# Reading an antibody interface on an NTF2 family protein

The target is a nuclear transport factor 2 (NTF2) family protein from Mucilaginibacter. The site considered here spans several beta strands and nearby loops, including both ends of the chain.

Target sequence: MAKDFKLPVSIDHLQKFADDTVSIDEFLSVFFGDDQNNANMRQGLASYFYDNGGSPEVREFDIVDAKFDTNDLTGSFKCIFTVYYFFTCSDIKNDKRENITWKFKIDDTNLTIAFVGEEPWVWDGD

The binder is an antibody Fv, initially with no reliable placement on the target.

Starting heavy and light sequences: VH: QVQLVQSGAEVKKPGSSVKVSCKASGGTLSDYNVHWVRQAPGQGLEWMGIIDVDNGRTYYNQRFKGRVTITADESTSTAYMELSSLRSEDTAVYYCARDDILFIYVFVMLVWGQGTLVTVSS VL: DIVMTQTPLSLSVTPGQPASISCRSSQSLVDSNGNNKLHWYLQKPGQSPQLLIYEASNRASGVPDRFSGSGSGTDFTLKISRVEAEDVGVYYCMQLLEPPLTFGQGTKLEIK

Computed backbone of the complex, before any changes:
Amino acid sequence: MAKDFKLPVSIDHLQKFADDTVSIDEFLSVFFGDDQNNANMRQGLASYFYDNGGSPEVREFDIVDAKFDTNDLTGSFKCIFTVYYFFTCSDIKNDKRENITWKFKIDDTNLTIAFVGEEPWVWDGD
Amino acid sequence: QVQLVQSGAEVKKPGSSVKVSCKASGGTLSDYNVHWVRQAPGQGLEWMGIIDVDNGRTYYNQRFKGRVTITADESTSTAYMELSSLRSEDTAVYYCARDDILFIYVFVMLVWGQGTLVTVSS
Amino acid sequence: DIVMTQTPLSLSVTPGQPASISCRSSQSLVDSNGNNKLHWYLQKPGQSPQLLIYEASNRASGVPDRFSGSGSGTDFTLKISRVEAEDVGVYYCMQLLEPPLTFGQGTKLEIK
């Protein structure tokens, strides 16, 4: 099932992006540089792994393959991250890199960005 | 308004392949998923598979695994479905549909192509 | 695979009268967020399918309010409060909980 959330974005940040002062990569880096926005994404990423048990946690993520379409105000990117598992009586680190593709839409009237994560299906070639 | 425009009708012999195109007009396929659904004459709808246009990942209905290939070209806003080893049972109208999650925030096939009739006859 | 079963397979309705179509799934369509991953499509004669109802009860943009959806879990209903001539076609329910995505057999609606 897809994970989704909506977060506010400052008009100043949007204007710099609309004026090409910052790239899509820089825009997303600054946006997820905010502590609350980062925490929301980390929770969204971790939620894909809840069925594995062990209280899965994502501590950081990288954004790659960012794209944006100015006509629809839509875009996509891939998060690359590590999932850390903790079971009741032990700490278990997992250094395996995971990835989740996210799609987003900017609402420049209400100053929000909606994010939707990929379906948690087992895709061909996974 | 976005429209999905599919390639024209085809007549094929058994054992051959067909490749149907689906081009977005007035919009894009980037940031969306594209489904392929077919309908044999007088029959219901049958889901064939999906592509995530952003990363090229696919999921095929097992009934077609090994015979279907779904691809997309972001630069031309065009998705493709290729069905190989055609049989007479593959005679159907083939539809593409864009999964417009970003506009209504649910996965659903919202925008459909006009359909492409593929006839397989000896 | 999740099997979707529609009843009736055919309806003949006098204009202005109500119509009701049932859809049953072989397993619950409720996802972990509590949403029913069940959608309704109409295919008018000679046309592509069009979305009517998504997630059991939400009307798609531009769909008249005489169409309503209800139900949860495994049992779902599409209702048309007053059938009009343009409502003729085949109605499909579809699940989007897990692949392969599956449709019901279809219900053909005709005008008497």

All structures and binding effects described here are computed, and none has been measured. Numbering runs sequentially along each chain, without an antibody scheme. Binder residues are marked heavy or light, and each variant is built from and compared with the incumbent, the best design so far.

## CDR-H2 and its companion loops

The heavy p.Ile50Trp + light p.Asp31Leu mutations are predicted to compromise affinity for the target. One enlarges a hydrophobic side chain in CDR-H2, and the other removes a charge from CDR-L1. Neither the variant nor the starting design can be placed with confidence, so contacts cannot explain the loss. The start remains the incumbent.

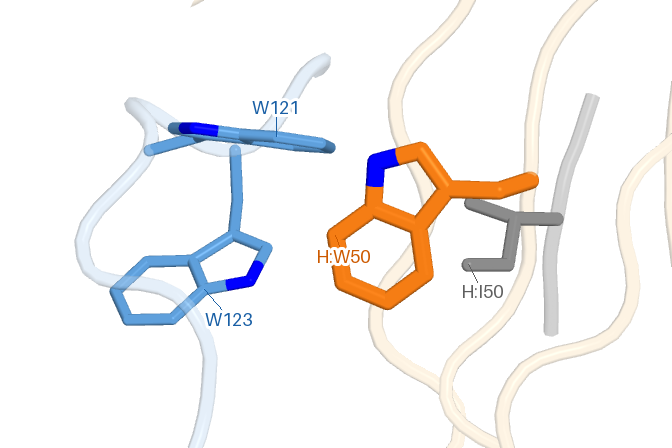
Heavy p.Ile50Trp is shown with target Trp121 and Trp123, with the old side chain gray, the new one orange and target residues blue, as in every close-up. Throughout, dashed lines are the polar contacts of just the one model drawn; the text counts only contacts that most of the models share.

Due to heavy p.Asp54Val, the modelled interaction is reinforced. The antibody now takes a defined position, with this CDR-H2 valine against target Ser76, Thr101 and Lys103. Valine can cover the carbon atoms of these strand residues without the cost of stripping water from a carboxylate, which may explain the gain. This variant becomes the incumbent.

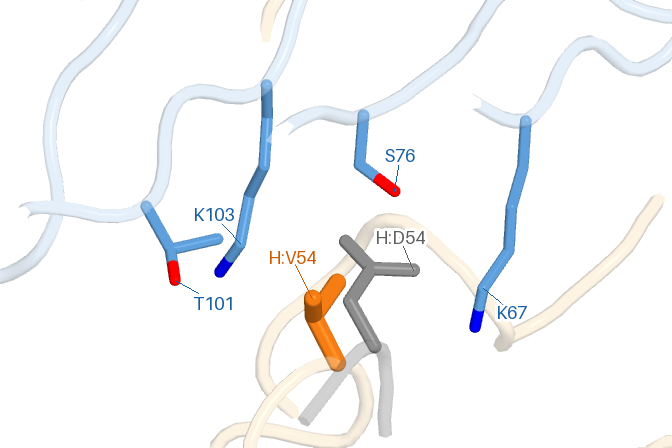
Heavy p.Asp54Val is shown with target Lys67, Ser76, Thr101 and Lys103.

With heavy p.Thr58Ser + heavy p.Ile104Val, the binder is expected to bind about as tightly. Heavy position 58 in CDR-H2 hydrogen-bonds to target Asp124 backbone to backbone, and serine preserves that bond. Heavy position 104 in CDR-H3 gives up only a glancing contact with target Asp4. Some packing by heavy Val54 and light Leu101 also disappears, at no evident cost. The incumbent stays.

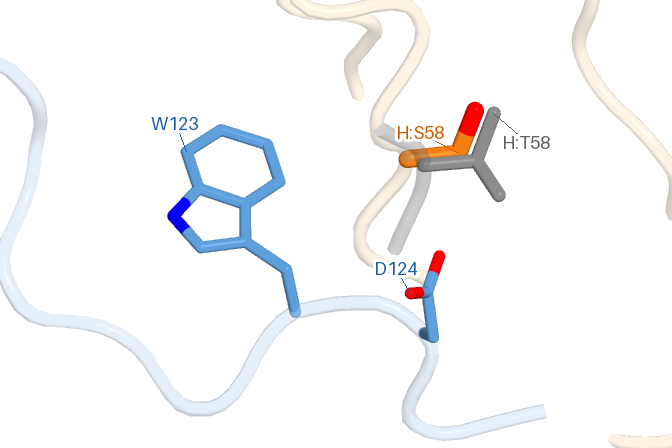
Heavy p.Thr58Ser is shown with target Trp123 and Asp124.

## The light-chain loops, CDR-H1 and CDR-H3

Against the target, the light p.Asp31Arg + light p.Leu97Thr variant is predicted to perform far worse than the incumbent. Beforehand, light Asp31 in CDR-L1 rests on target Met1, and light Leu97 in CDR-L3 grazes target Trp121. Afterward, no dependable binding geometry remains. Either the charge reversal or the loss of a hydrophobic side chain could be responsible, and both mutations are dropped.

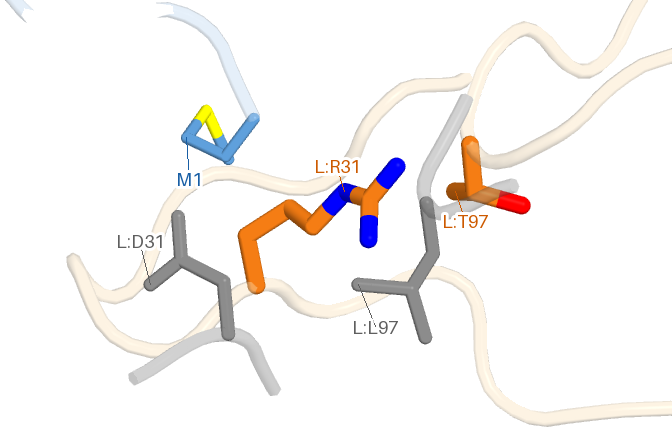
Light p.Asp31Arg + light p.Leu97Thr is shown with target Met1.

The heavy p.Asp31Gly + light p.Pro99Leu mutations compromise computed affinity. Heavy Asp31 in CDR-H1 hydrogen-bonds to target Thr74 and Ser76, whereas glycine makes a backbone bond to target Lys103. That lysine loses its hydrogen bond with heavy Asn33 and its salt bridge with heavy Asp52. In CDR-L3, leucine keeps proline's contact with target Trp121 and adds Trp123. This and other new contacts apparently fail to repay the disrupted polar network, and neither mutation is kept.

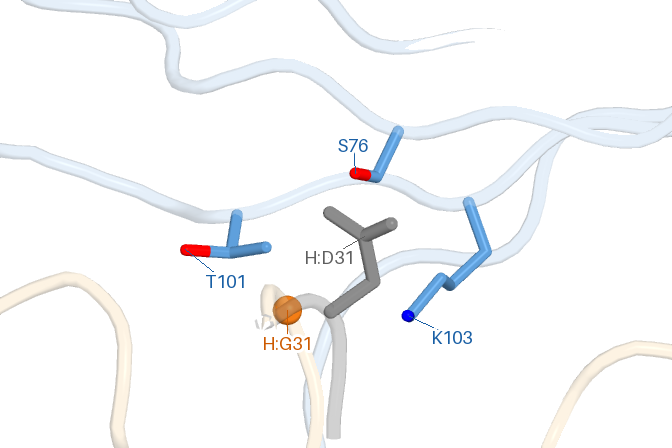
Heavy p.Asp31Gly is shown with target Ser76, Thr101 and Lys103, with the old binder superimposed on the new pose.

Due to heavy p.Tyr105Gly + light p.Leu96Arg, the predicted interaction is strengthened. Light Leu96 in CDR-L3 has no lasting target contact, but arginine forms a salt bridge with target Glu119. In CDR-H3, tyrosine's packing against target Asp4 gives way to glycine's faint contacts with Asp4 and Val116. The new charge pair is a plausible contributor, although neither mutation is tested alone. Both are carried forward.

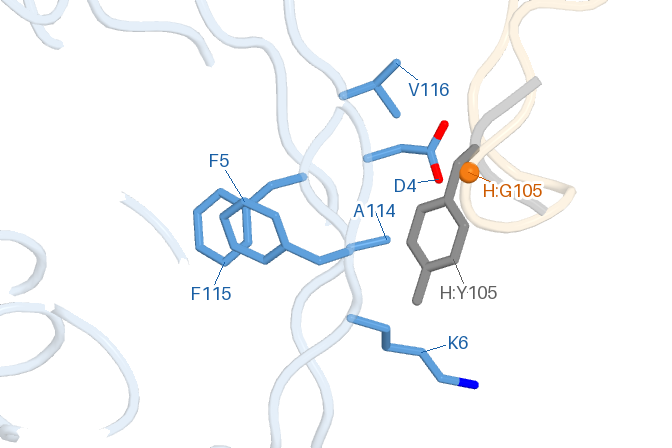
Heavy p.Tyr105Gly is shown with target Asp4, Phe5, Lys6, Ala114, Phe115 and Val116.

## The target's acidic tail and neighbouring strands

With heavy p.Arg57Asn + light p.Asn33Met, the binder is expected to hold about as tightly. Heavy Arg57 in CDR-H2 forms salt bridges with target Glu118 and Asp126 and lies against Trp123, while asparagine retains only the packing. In CDR-L1, methionine firms up a marginal contact with target Met1. Either the bridges contribute little overall or the methionine offsets their loss. The incumbent is unchanged.

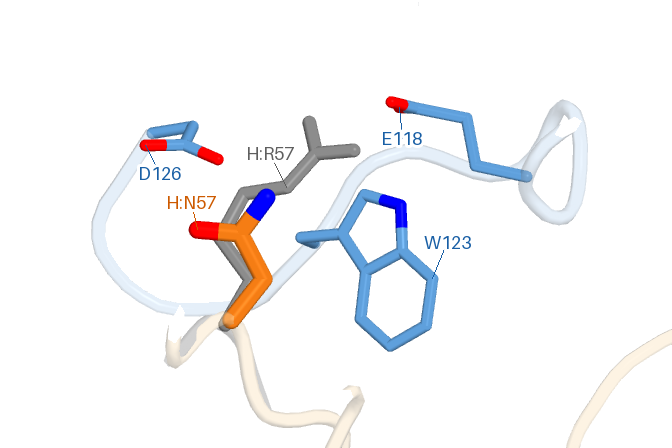
Heavy p.Arg57Asn is shown with target Glu118, Trp123 and Asp126.

Against the target, the heavy p.Asp31Tyr variant is predicted to perform on par with the incumbent. The ring keeps contact with target Gly75 and reaches Lys67, Phe68 and Asp69. However, the hydrogen bond to target Ser76 goes, as does the salt bridge between heavy Glu74 and target Lys67. Added packing seems to balance lost polar contacts, and the mutation is not adopted.

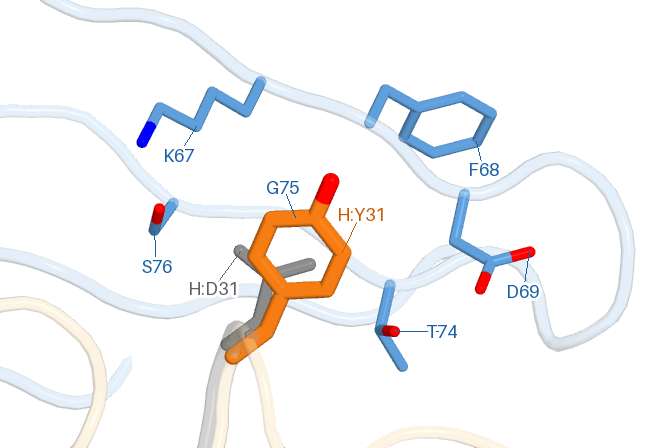
Heavy p.Asp31Tyr is shown with target Lys67, Phe68, Asp69, Thr74, Gly75 and Ser76.

The heavy p.Thr58Glu + heavy p.Ile104Leu mutations lower predicted affinity. Heavy position 58 loses its backbone bond to target Asp124, and heavy Val54 comes away from target Ser76 and Thr101. Heavy position 104 remains peripheral. Since threonine and serine both support the backbone bond, repulsion between glutamate and the acidic tail is a reasonable suspect. The pair is set aside.

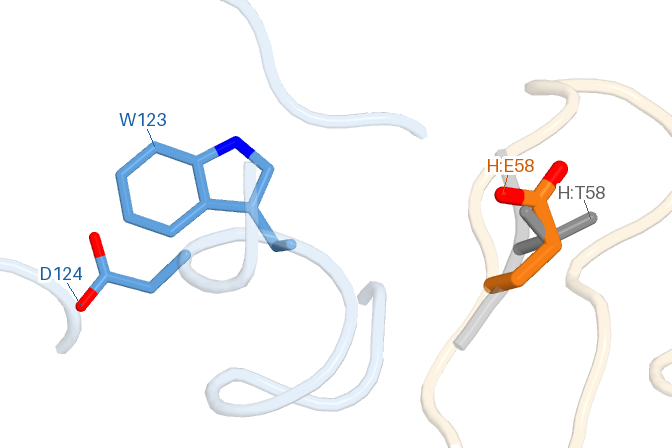
Heavy p.Thr58Glu is shown with target Trp123 and Asp124.

Due to heavy p.Val54Trp + heavy p.Asn55Leu, the modelled interaction is severely undermined. In the incumbent, heavy Val54 fits against the strands and heavy Asn55 hydrogen-bonds to target Thr101. Tryptophan may be too bulky here, and a leucine side chain cannot make that bond. The variant has no reliable placement to distinguish these explanations, and it is discarded.

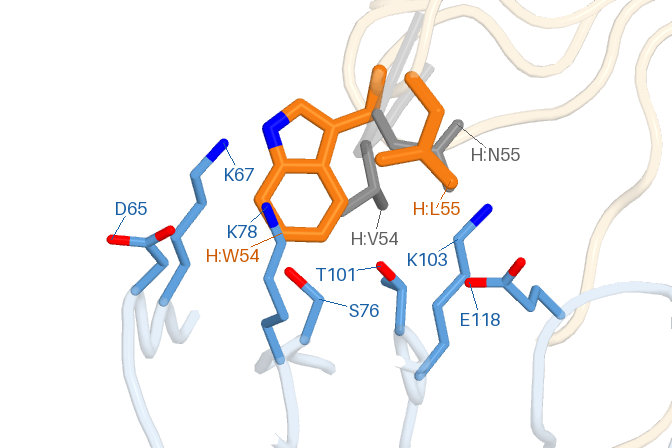
Heavy p.Val54Trp + heavy p.Asn55Leu is shown with target residues including Ser76, Thr101, Lys103 and Glu118.

With heavy p.Gly27Tyr + heavy p.Arg57Lys, the binder is expected to bind far less tightly. Its position on the target becomes uncertain, leaving the cause open. Heavy Gly27 makes no persistent target contact, but replacing it could distort CDR-H1. Lysine keeps the charge of heavy Arg57 yet lacks its flat guanidinium group, which may suit target Trp123. Asparagine is tolerated there in another pairing, so losing arginine need not be the cause. The incumbent stands.

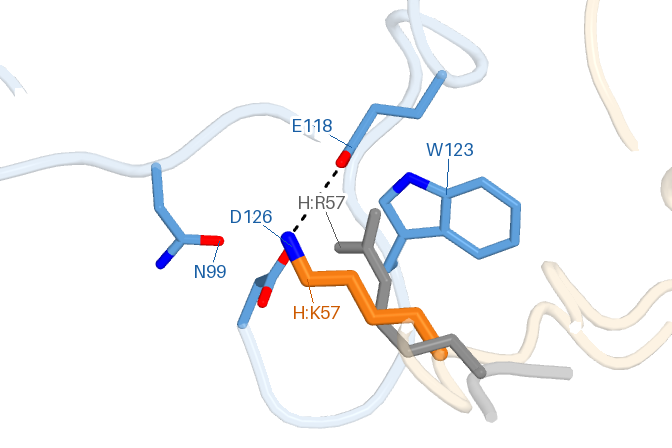
Heavy p.Arg57Lys is shown with target Asn99, Glu118, Trp123 and Asp126.

## The target's strand face and tryptophan pair

Against the target, the heavy p.Asp31Ile + heavy p.Phe107Ser variant is predicted to perform better than the incumbent. Isoleucine gives up aspartate's hydrogen bond to target Ser76 but lies across Thr74, Gly75 and Ser76. In CDR-H3, phenylalanine's packing against target Lys103 and Val116 gives way to serine's slight contacts with Val116 and Glu119. The benefit could reflect a closer CDR-H1 fit, less crowding in CDR-H3, or both. The pair joins the incumbent.

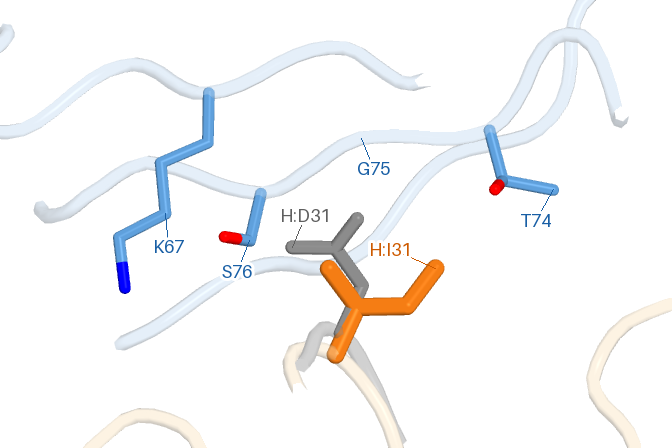
Heavy p.Asp31Ile is shown with target Lys67, Thr74, Gly75 and Ser76.

The heavy p.Ile50Trp + heavy p.Arg57Phe mutations sharply compromise predicted affinity. Heavy Ile50 contacts both target Trp121 and Trp123, whereas tryptophan meets Glu119 and Trp121. Phenylalanine loses arginine's salt bridge to target Glu118 and only brushes Trp123. Heavy Ile31, Val54 and Tyr59 also lose contacts, suggesting that the rings disturb the wider fit. Neither mutation is retained.

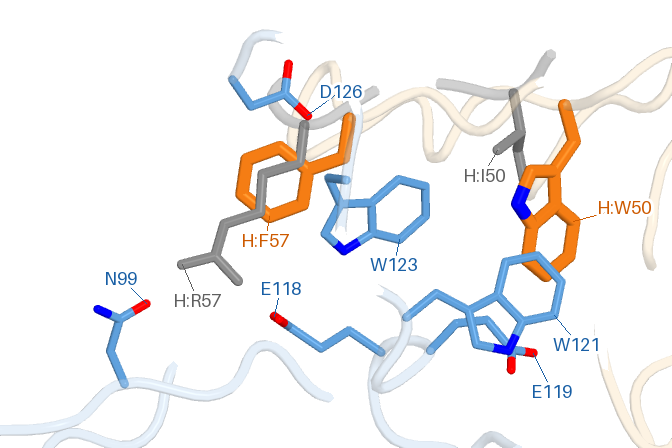
Heavy p.Ile50Trp + heavy p.Arg57Phe is shown with target residues including Glu118, Glu119, Trp121 and Trp123.

Due to heavy p.Leu102Trp + light p.Ser32Leu, the computed interaction is reinforced. Heavy Leu102 in CDR-H3 reaches only target Lys105, while tryptophan spreads over Lys103, Phe104, Lys105, Ala114 and Val116. A broad ring suits the nonpolar surface that lysine stems and small hydrophobic residues can form. In CDR-L1, leucine settles against target Met1, which serine only skims. Both mutations enter the incumbent.

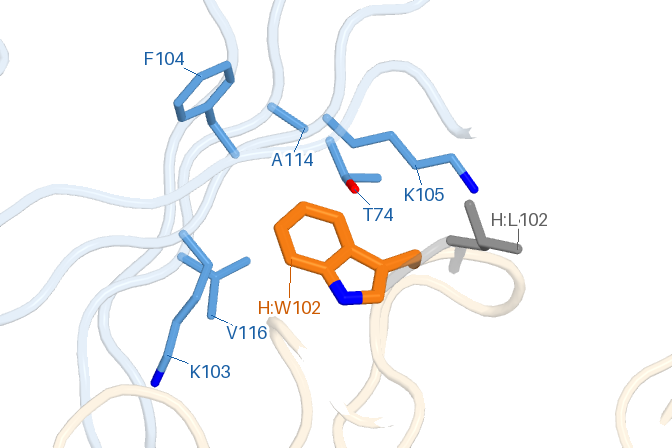
Heavy p.Leu102Trp is shown with target Thr74, Lys103, Phe104, Lys105, Ala114 and Val116.

With heavy p.Trp102Asp, the binder is expected to bind less tightly. Aspartate keeps none of the ring's contacts and forms no salt bridge with target Lys103 or Lys105. Heavy Ile101 picks up target Phe104 and Lys105, and heavy Asn33 bonds to target Lys103, without making up the loss. This single mutation suggests that the patch rewards nonpolar coverage more than an opposite charge. The tryptophan stays.

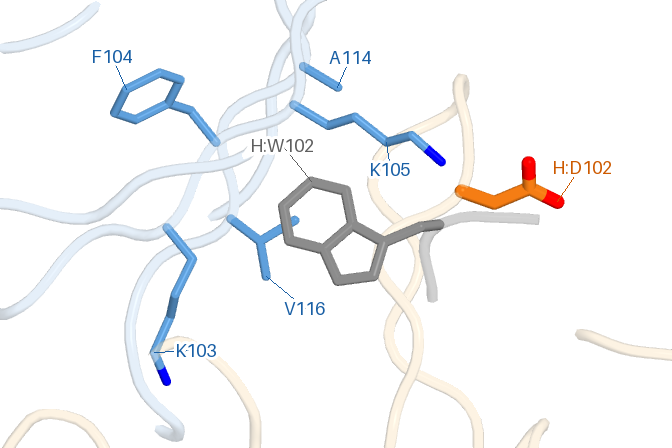
Heavy p.Trp102Asp is shown with target Lys103, Phe104, Lys105, Ala114 and Val116.

## The interface as a whole

The best design carries heavy p.Asp31Ile + p.Asp54Val + p.Leu102Trp + p.Tyr105Gly + p.Phe107Ser and light p.Ser32Leu + p.Leu96Arg. It has a confidently modelled interface and is predicted to bind far better than the start.

Final heavy and light sequences: VH: QVQLVQSGAEVKKPGSSVKVSCKASGGTLSIYNVHWVRQAPGQGLEWMGIIDVVNGRTYYNQRFKGRVTITADESTSTAYMELSSLRSEDTAVYYCARDDIWFIGVSVMLVWGQGTLVTVSS VL: DIVMTQTPLSLSVTPGQPASISCRSSQSLVDLNGNNKLHWYLQKPGQSPQLLIYEASNRASGVPDRFSGSGSGTDFTLKISRVEAEDVGVYYCMQRLEPPLTFGQGTKLEIK

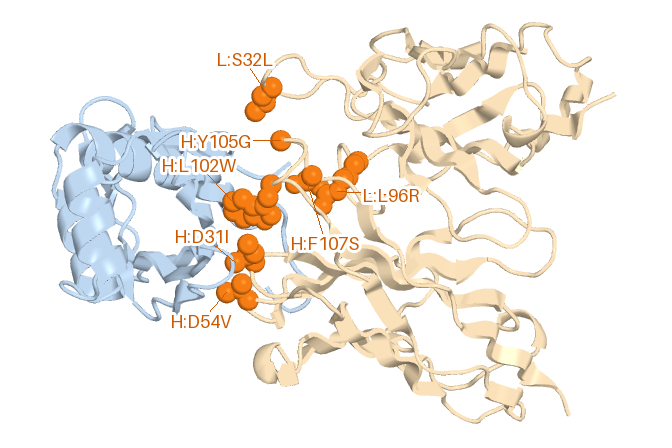
The final complex is shown with the target pale blue, the binder pale orange and side chains that differ from the start as orange spheres.

On the strands, the predictions favor hydrophobic side chains sized to their sites. Single mutations support a compact valine at heavy 54, against target Ser76, Thr101 and Lys103, and a broad tryptophan at heavy 102. Isoleucine at heavy 31 is favored only as part of a pair, as is leucine at light 32 on the target's N-terminal Met1.

Along the tail, the favored design surrounds target Trp121 and Trp123 with heavy Ile50, Arg57 and Tyr59 and light Pro99. Heavy Thr58 and Tyr60 hold target Asp124 through their backbones. Salt bridges join light Arg96 to target Glu119, heavy Arg57 to target Glu118 and heavy Asp52 to target Lys103, while heavy Asn55 hydrogen-bonds to target Thr101 and Glu118.

The predictions argue against aspartate at heavy 54 or 102, despite the nearby target lysines. Paired mutations also suggest avoiding bulky aromatics at heavy 27, 50, 54 and 57, and an acid at heavy 58. Overall, they favor a closely fitting CDR-H2 with its polar bonds intact, positive charge facing the acidic tail, and aromatic bulk where CDR-H3 meets the strands.